Minibinder design against a DUF2442 domain-containing protein

The target was a DUF2442 domain-containing protein from unclassified Ignavibacteriota.

Target sequence: MTKYPKIIDAKAKSPYVIEVLFDNQITKIYDFEPLLSDANFRILNEFNVFKNFSISAGGYGLEWNEDLDISESELWVNGKERE

Starting binder: MKREELRELVFEVMRELGAPEEEIEKTWREFEEEIGEVPEEKFDELRPRLEKLLEAGKTANDIVMFLYLVEWRLVDGIDEEEFERYFEKILERR

The predicted pose of the binder on its target:
Amino acid sequence: MTKYPKIIDAKAKSPYVIEVLFDNQITKIYDFEPLLSDANFRILNEFNVFKNFSISAGGYGLEWNEDLDISESELWVNGKERE
Amino acid sequence: MKREELRELVFEVMRELGAPEEEIEKTWREFEEEIGEVPEEKFDELRPRLEKLLEAGKTANDIVMFLYLVEWRLVDGIDEEEFERYFEKILERR
């Protein structure tokens, strides 16, 4: 069984960075800039949209709407640990 | 600069960039709530940076992002090198 740490808190930072605290107490920083050119993620170029997300039930991801989310596994695997 | 002076500058810049007043008021309120009480000399460098964004033809969205970067610097303490790198990303972004 592959298990990733779950999200317990997340906060938008500038320019398009989210700081994510996981339930193993590790904080990672995820840069969304590479995703913002994708048509599905393009709406997040509006920073007021980007910063207003919710944490999915159980900490399995961040959600902006029914069609736009990102998984905890992506944030964990590809996030960078804060020094 | 005084906190009120920074507020006036942010309002002037965002108005010039076409933001509606309601958006500007919300942006300032959120920024002010997050930074809390900081020494006013911490604001001195922000005027030339806001002027640079305006002169570079950035948008109201870029001003919002800049204020979030300032919050990160002042509250969570990213260092000057990181702040400069992120500021340059805001400036160069299209």

All structures and binding changes described here were predicted by a model, and none was measured.

The first step combined E30→D, L69→Y and Y86→K, and predicted affinity fell far below that of the starting design, the initial baseline. Binder E30 had formed a salt bridge with target K51, L69 had grazed target S14, and Y86 had rested against target P15. The variant could not be placed reliably on the target, so the loss could not be traced to one mutation.

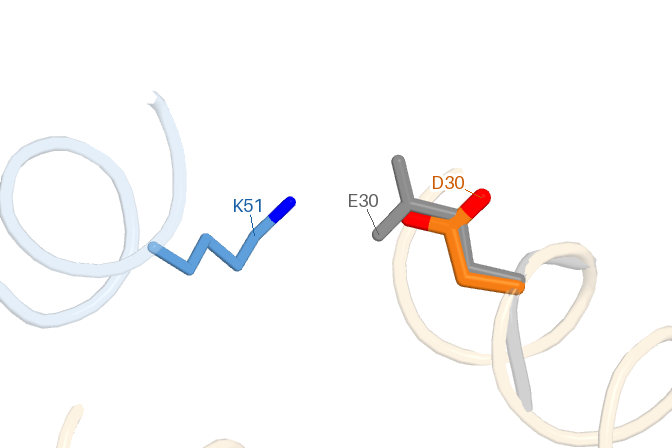
E30→D beside target K51, overlaid on the baseline pose, with the old side chain gray, the new one orange and target residues blue. Throughout, dashed lines are the polar contacts of just the one model drawn; some don't hold up in repeat predictions, and the text doesn't count them.

According to the model, K26→W, N61→Y and Y68→E greatly diminished binding and left the pose uncertain. Binder K26 had sat near the like-charged target K51. N61 had hydrogen-bonded to target Y16 and the backbone of N45 and F47, while Y68 had lain against target F47 and K51. A bulky ring probably could not reproduce the asparagine's bonds, and glutamate offered little to cover F47.

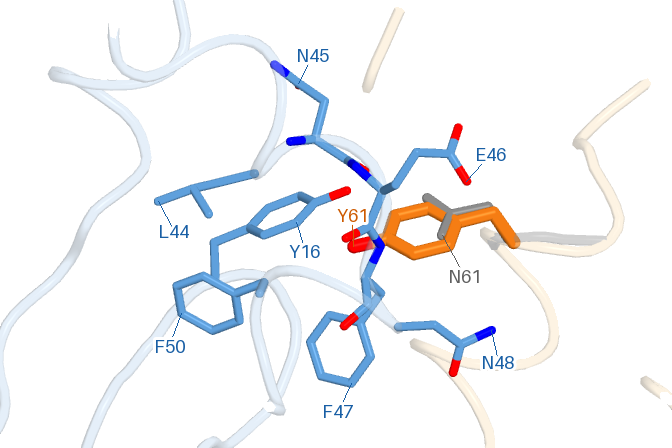
N61→Y overlaid on the baseline pose, near target Y16, N45, E46 and F47.

E34→D, M65→Y and R93→F pushed predicted binding sharply downward, with no dependable pose. Binder E34 and R93 had made salt bridges with target K11 and E33, respectively, and M65 had nestled among target P15, Y16 and F47. Phenylalanine could not pair with E33, and a rigid tyrosine may have fitted poorly in the space the flexible methionine had filled.

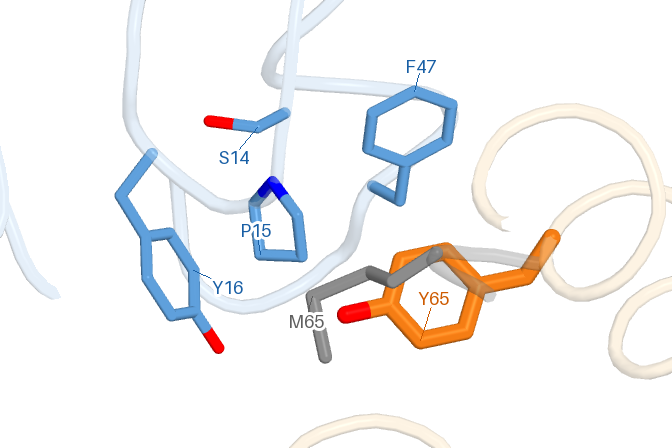
M65→Y with target S14, P15, Y16 and F47.

K26→F, Y68→W and I90→G left predicted binding about unchanged, and the baseline stayed. Binder F26 leaned on target N48, W68 spread across target A12 to P15 as well as F47 and K51, and G90 gave up a faint contact. The pose shifted, adding contacts with N48 but costing binder M65 its backbone hydrogen bond to target S14 and D76 its salt bridge with target K13. The gains and losses may have cancelled.

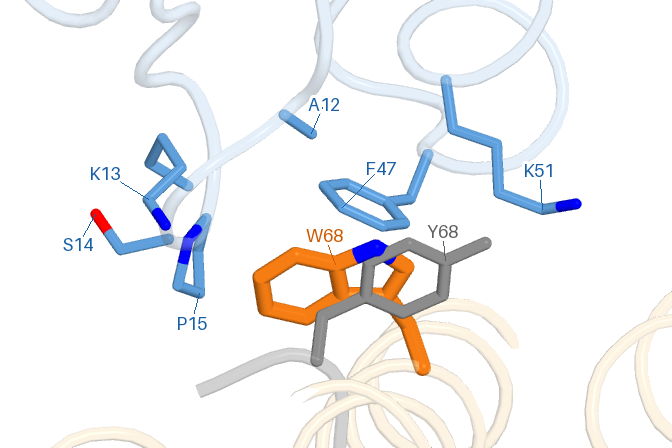
Y68→W with target A12, K13, S14, P15, F47 and K51.

The sequence containing E30→Q, N61→Y and I90→P was predicted to bind far more loosely, and its placement was unresolved. Glutamine removed the charge that had paired with target K51, and tyrosine again replaced the hydrogen-bonding N61. Binder I90 had only brushed the target, but a proline there could have disturbed helix 5.

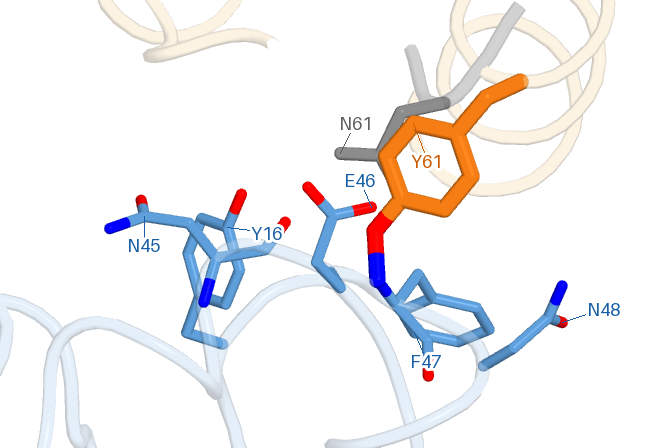
N61→Y with target Y16, N45, E46, F47 and N48.

With E23→D, F66→L and D76→R, the binder's predicted engagement was enhanced, and all three were carried into a new baseline. None of the new residues held a steady target contact. Binder D76 had paired with target K13 but had also sat near the like-charged E19. Elsewhere, binder T27 gained a hydrogen bond to target N48 and Y68 gained one to the backbone of target A12, while K89 lost its salt bridge with target D31 and R93 its hydrogen bond to target N45. The benefit may have come indirectly, from a small resettling of the interface.

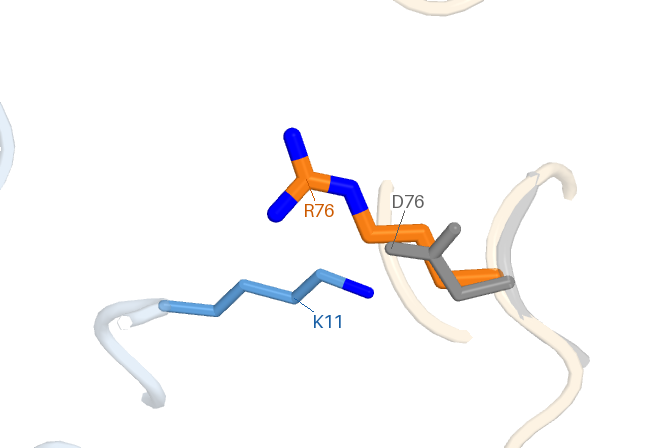
D76→R near target K11, with the old binder overlaid on the new pose.

For R85→Y and Y86→H, predicted affinity declined from the baseline. Binder position 85 made no lasting contact in either form. Y86 had lain against target K13, whereas H86 hydrogen-bonded to the backbone of target S14. That bond perhaps did not make up for the larger ring, and binder R76 also came close to the like-charged target K11.

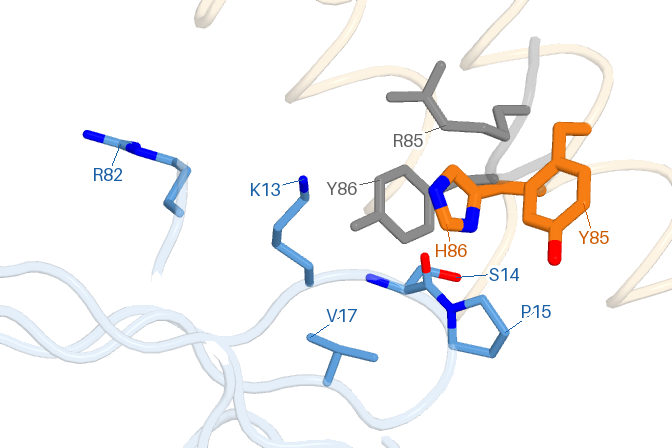
Y86→H and R85→Y with target K13, S14, P15 and V17.

The model indicated that K26→T, N61→A and W72→R severely reduced binding, and it found no trustworthy pose. Binder K26 had been peripheral, but W72 had covered target K11 and K13 and hydrogen-bonded to the backbone of A12. Arginine brought positive charge toward those lysines, while alanine removed the amide through which binder N61 could bond to the target.

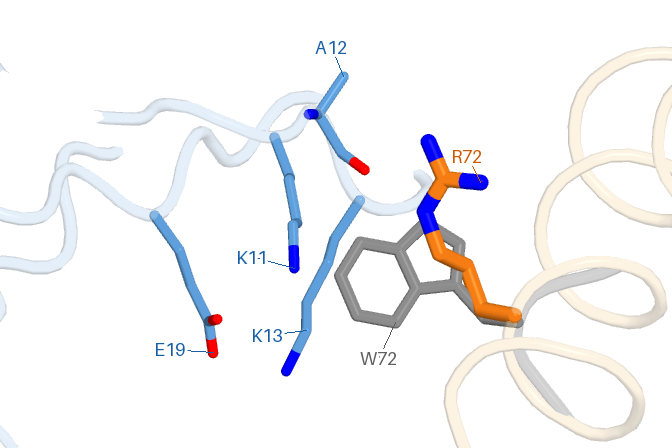
W72→R overlaid on the baseline pose, near target K11, A12, K13 and E19.

E82→P and R93→K moved predicted binding downward. Proline removed binder E82's salt bridge with target K13 and may have strained helix 5. Binder K93 kept the salt bridge with target E33 and the contact with Y16, but lost the arginine's contact with P15. Binder R76 again approached target K11, so several small costs may have added up.

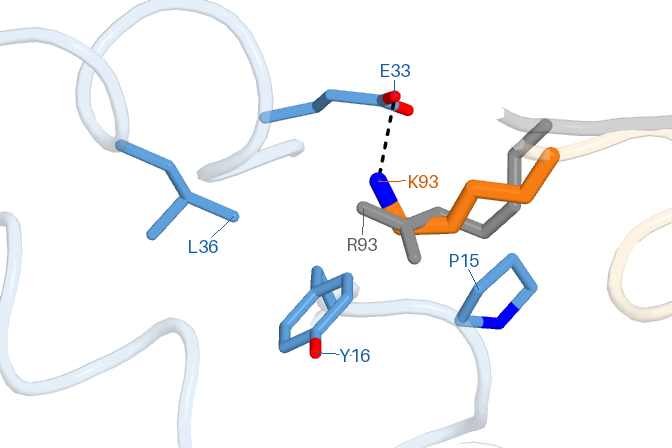
R93→K with target P15, Y16, E33 and L36.

M65→E, Y68→W and L69→R greatly weakened predicted binding, leaving no credible pose. Binder L69 had scarcely reached target S14, and Y68 had spanned target A12, K13, F47 and K51. Tryptophan at 68 had been tolerated on the earlier baseline, so suspicion fell more on the new charges, especially a glutamate facing the largely nonpolar target P15, Y16 and F47.

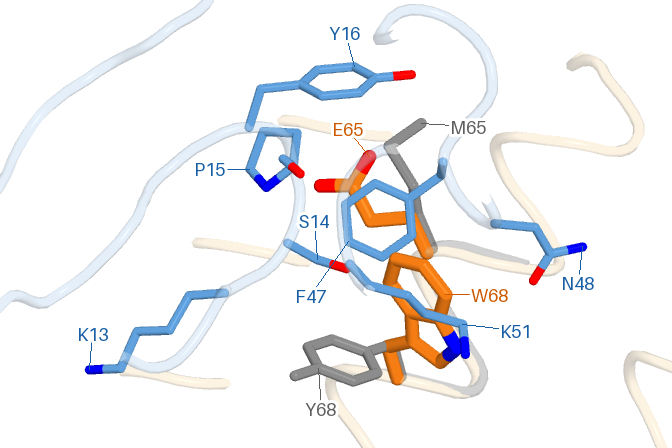
Y68→W and M65→E overlaid on the baseline pose, near target P15, Y16, F47 and K51.

The variant with E30→L and E82→N was expected to bind much more loosely, and its position on the target was uncertain. It gave up two salt bridges at once, from binder E30 to target K51 and from E82 to target K13. Leucine also offered no polar partner for K51, which may have compounded the loss.

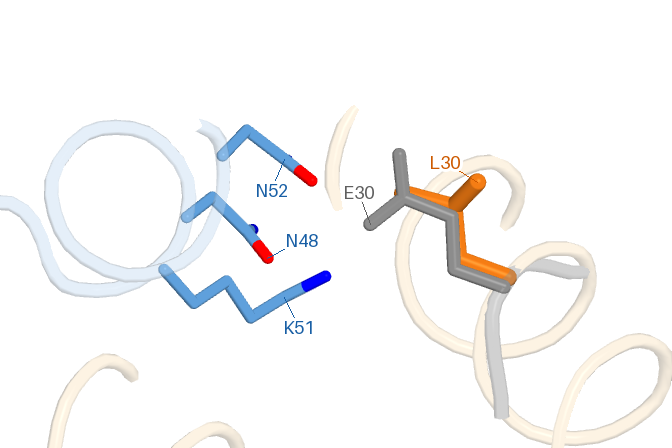
E30→L overlaid on the baseline pose, near target N48, K51 and N52.

When the binder took on K26→R, L69→D and W72→R, its predicted engagement was impaired. Binder R26 remained marginal, and D69 gained a hydrogen bond to target S14, although M65 lost its own and K89 left target P15. R72 replaced the tryptophan's broad contact with a positive charge near target K13, a plausible source of the decline.

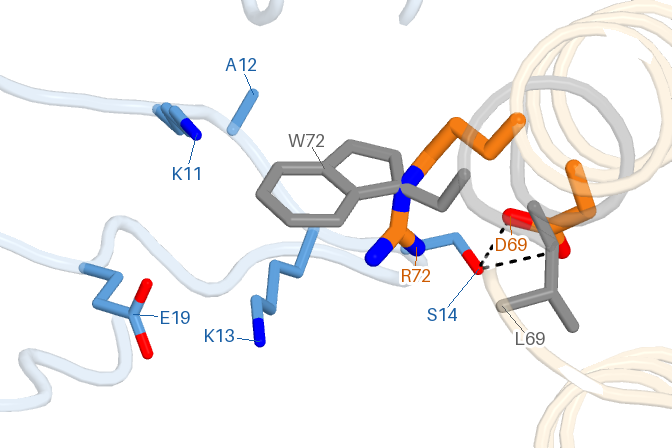
W72→R and L69→D with target K11, A12, K13, S14 and E19.

For E30→D, L69→A and E82→Q, predicted affinity improved, and the variant became the baseline. Binder D30 kept the salt bridge with target K51 and added a hydrogen bond to N52. A69 lost its light touch on target S14, and Q82 gave up the salt bridge with target K13. Binder V64 gained contact with target K51, while M65 and Y68 lost hydrogen bonds to target S14 and A12. The shorter acid may have suited this site, though it was not tested alone. Its success here suggested that the first step's loss owed more to L69→Y or Y86→K.

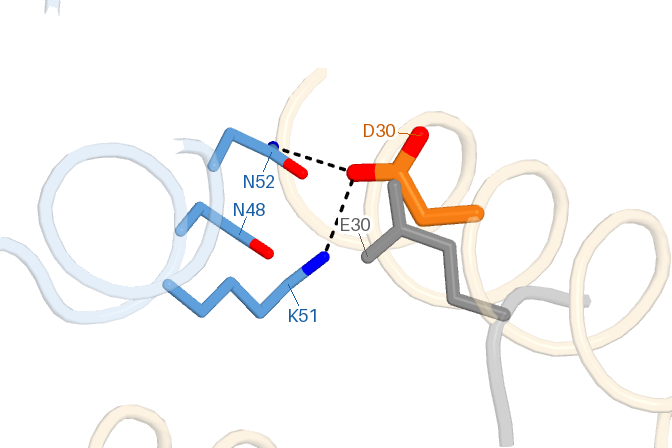
E30→D with target N48, K51 and N52.

By the model's account, N61→F, V64→S and M65→S sharply diminished binding, and no pose was well supported. All three binder residues had touched target F47, with V64 also reaching N48 and K51. Phenylalanine could not make the asparagine's hydrogen bonds, and the two small, polar serines probably left the nonpolar patch poorly covered.

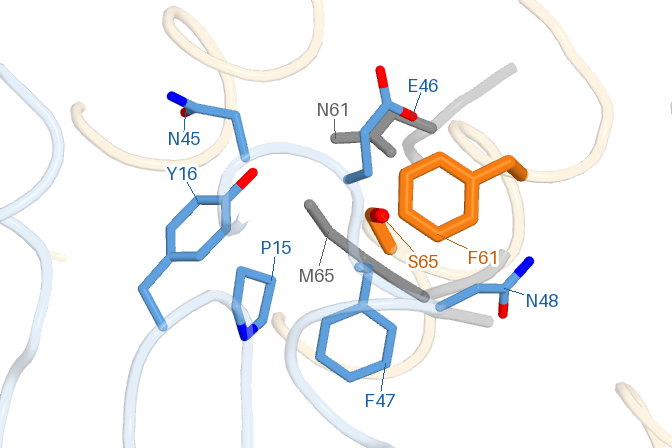
N61→F and M65→S with target P15, Y16, N45 and F47.

K26→L, Y68→I and G77→L drove predicted binding far downward. Binder I68 still met target F47 and K51 but no longer reached A12. L26 settled against target N48, and L77 stayed clear of the target. Binder D30 lost its hydrogen bond to target N52, and V64 lost contact with target K51. Position 68 may have needed a broad aromatic ring, although replacing the loop glycine could also have strained the binder.

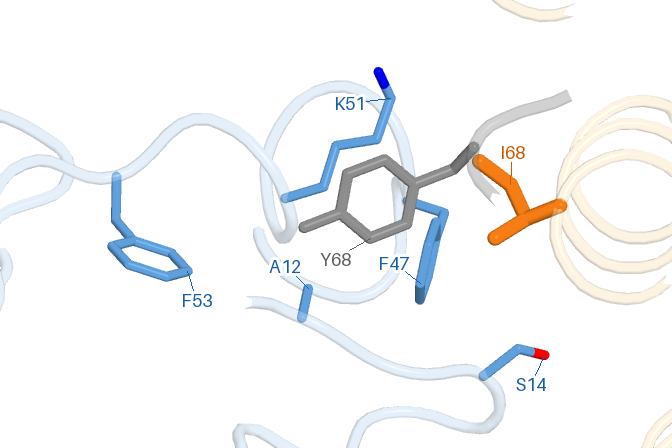
Y68→I with target A12, S14, F47, K51 and F53.

D30→E, Q82→H and R93→Q markedly weakened predicted binding, with no reliable placement. Binder D30 had engaged target K51 and N52, while Q82 had only skimmed target K11. Glutamate at 30 had been workable in earlier baselines, so the likelier cause was glutamine at 93, which could not form a salt bridge with target E33.

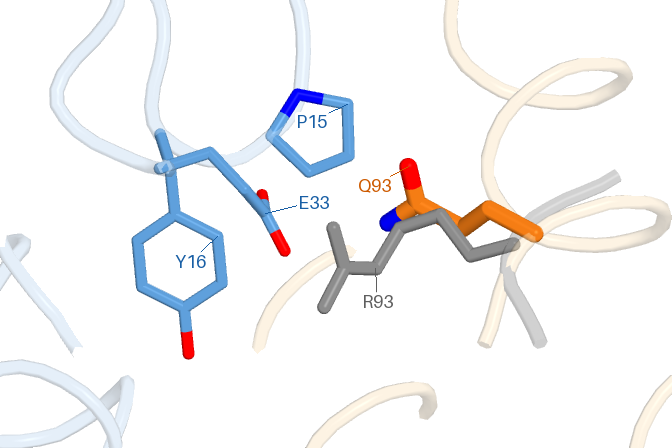
R93→Q overlaid on the baseline pose, near target P15, Y16 and E33.

The sequence carrying D23→N, V64→A and M65→D was modelled as binding far more loosely, without a settled pose. Binder D23 had lain at the edge of the interface, near target N48. Alanine shrank the cover over target F47, and aspartate put a charge against target P15, Y16 and F47, where burying it would probably have been costly.

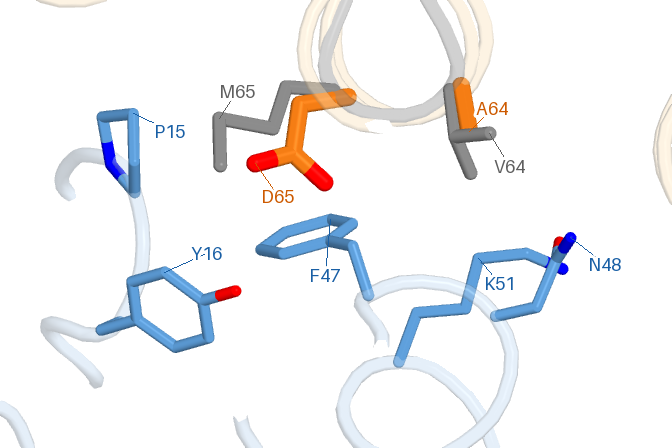
M65→D and V64→A overlaid on the baseline pose, near target P15, Y16, F47, N48 and K51.

With I78→A and K89→A, predicted engagement was enhanced, and both mutations entered the baseline. Binder I78 had grazed target A12, and A78 made no steady contact. K89 had rested on target S14 and P15, which A89 only brushed. Binder N61 lost its hydrogen bond to target Y16 but kept those to the target backbone. The contacts did not explain the gain.

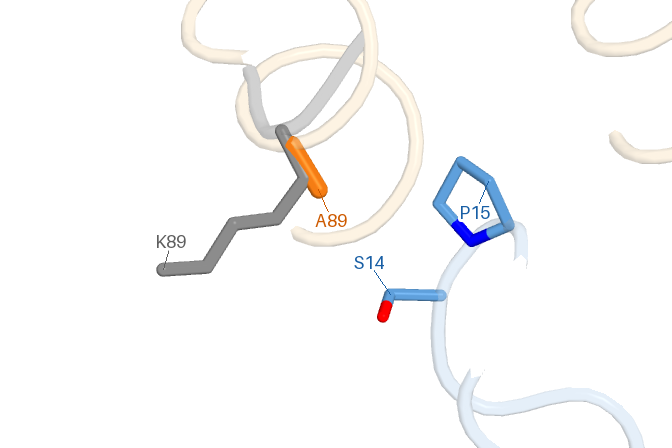
K89→A with target S14 and P15.

For D23→L, K26→S and R93→E, predicted affinity dropped far below the baseline. Binder L23 stayed at the fringe of target N48, and S26 lost most of the lysine's contact with it. E93 no longer lay against target P15 and Y16, and it turned the salt bridge with target E33 into a meeting of like charges, probably the main cost. Binder V64 and Y86 also lost contact with target K51 and K13, respectively.

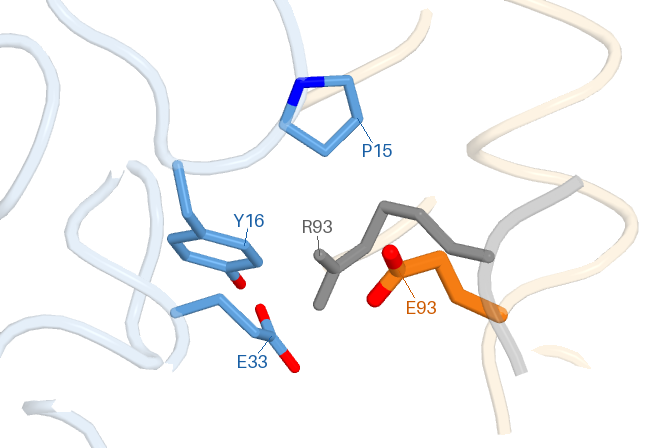
R93→E with target P15, Y16 and E33.

The best design overall was the baseline set by I78→A and K89→A, which also carried E23→D, E30→D, F66→L, L69→A, D76→R and E82→Q. It had a confidently modelled interface and was predicted to bind far better than the starting design.

Final binder: MKREELRELVFEVMRELGAPEEDIEKTWRDFEEEIGEVPEEKFDELRPRLEKLLEAGKTANDIVMLLYAVEWRLVRGADEEQFERYFEAILERR

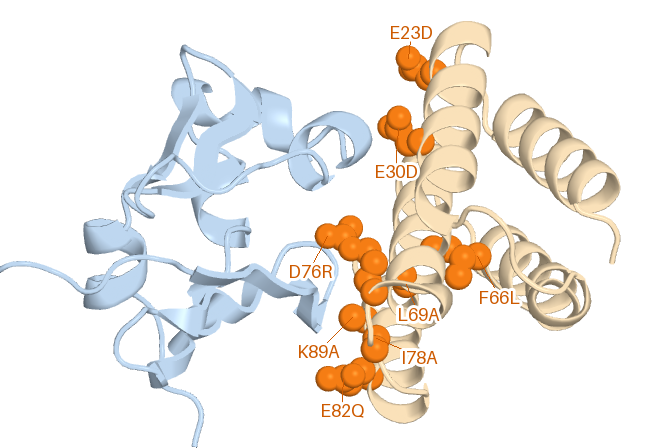
The final complex, with the target pale blue, the binder pale orange and the side chains that differ from the start as orange spheres.

Because mutations always came in groups, the preferences at single positions were inferences. The predictions favored keeping the center of the interface on binder helix 4. It called for asparagine at 61 to hydrogen-bond to the backbone of target N45 and F47, and for nonpolar V64 and M65 to cover target F47, with M65 also reaching P15 and Y16. Large aromatics suited position 68, against target A12, F47 and K51, and position 72, against target K11 and A12.

Around this center, the predictions favored an acid at binder position 30 for target K51, with aspartate in the best design, and arginine at 93 for target E33, P15 and Y16. Binder Y86 covered target K13 to P15, while K26 and T27 met target N48. Alanine was accommodated at the peripheral positions 69, 78 and 89, and the starting salt bridge from position 76 was dispensable.

The changes to avoid, as far as the predictions showed, were replacing N61, putting small, charged or aromatic residues at 65, shrinking V64 or Y68, placing arginine at 72 beside the target's lysines, and removing the charge at 30 or 93.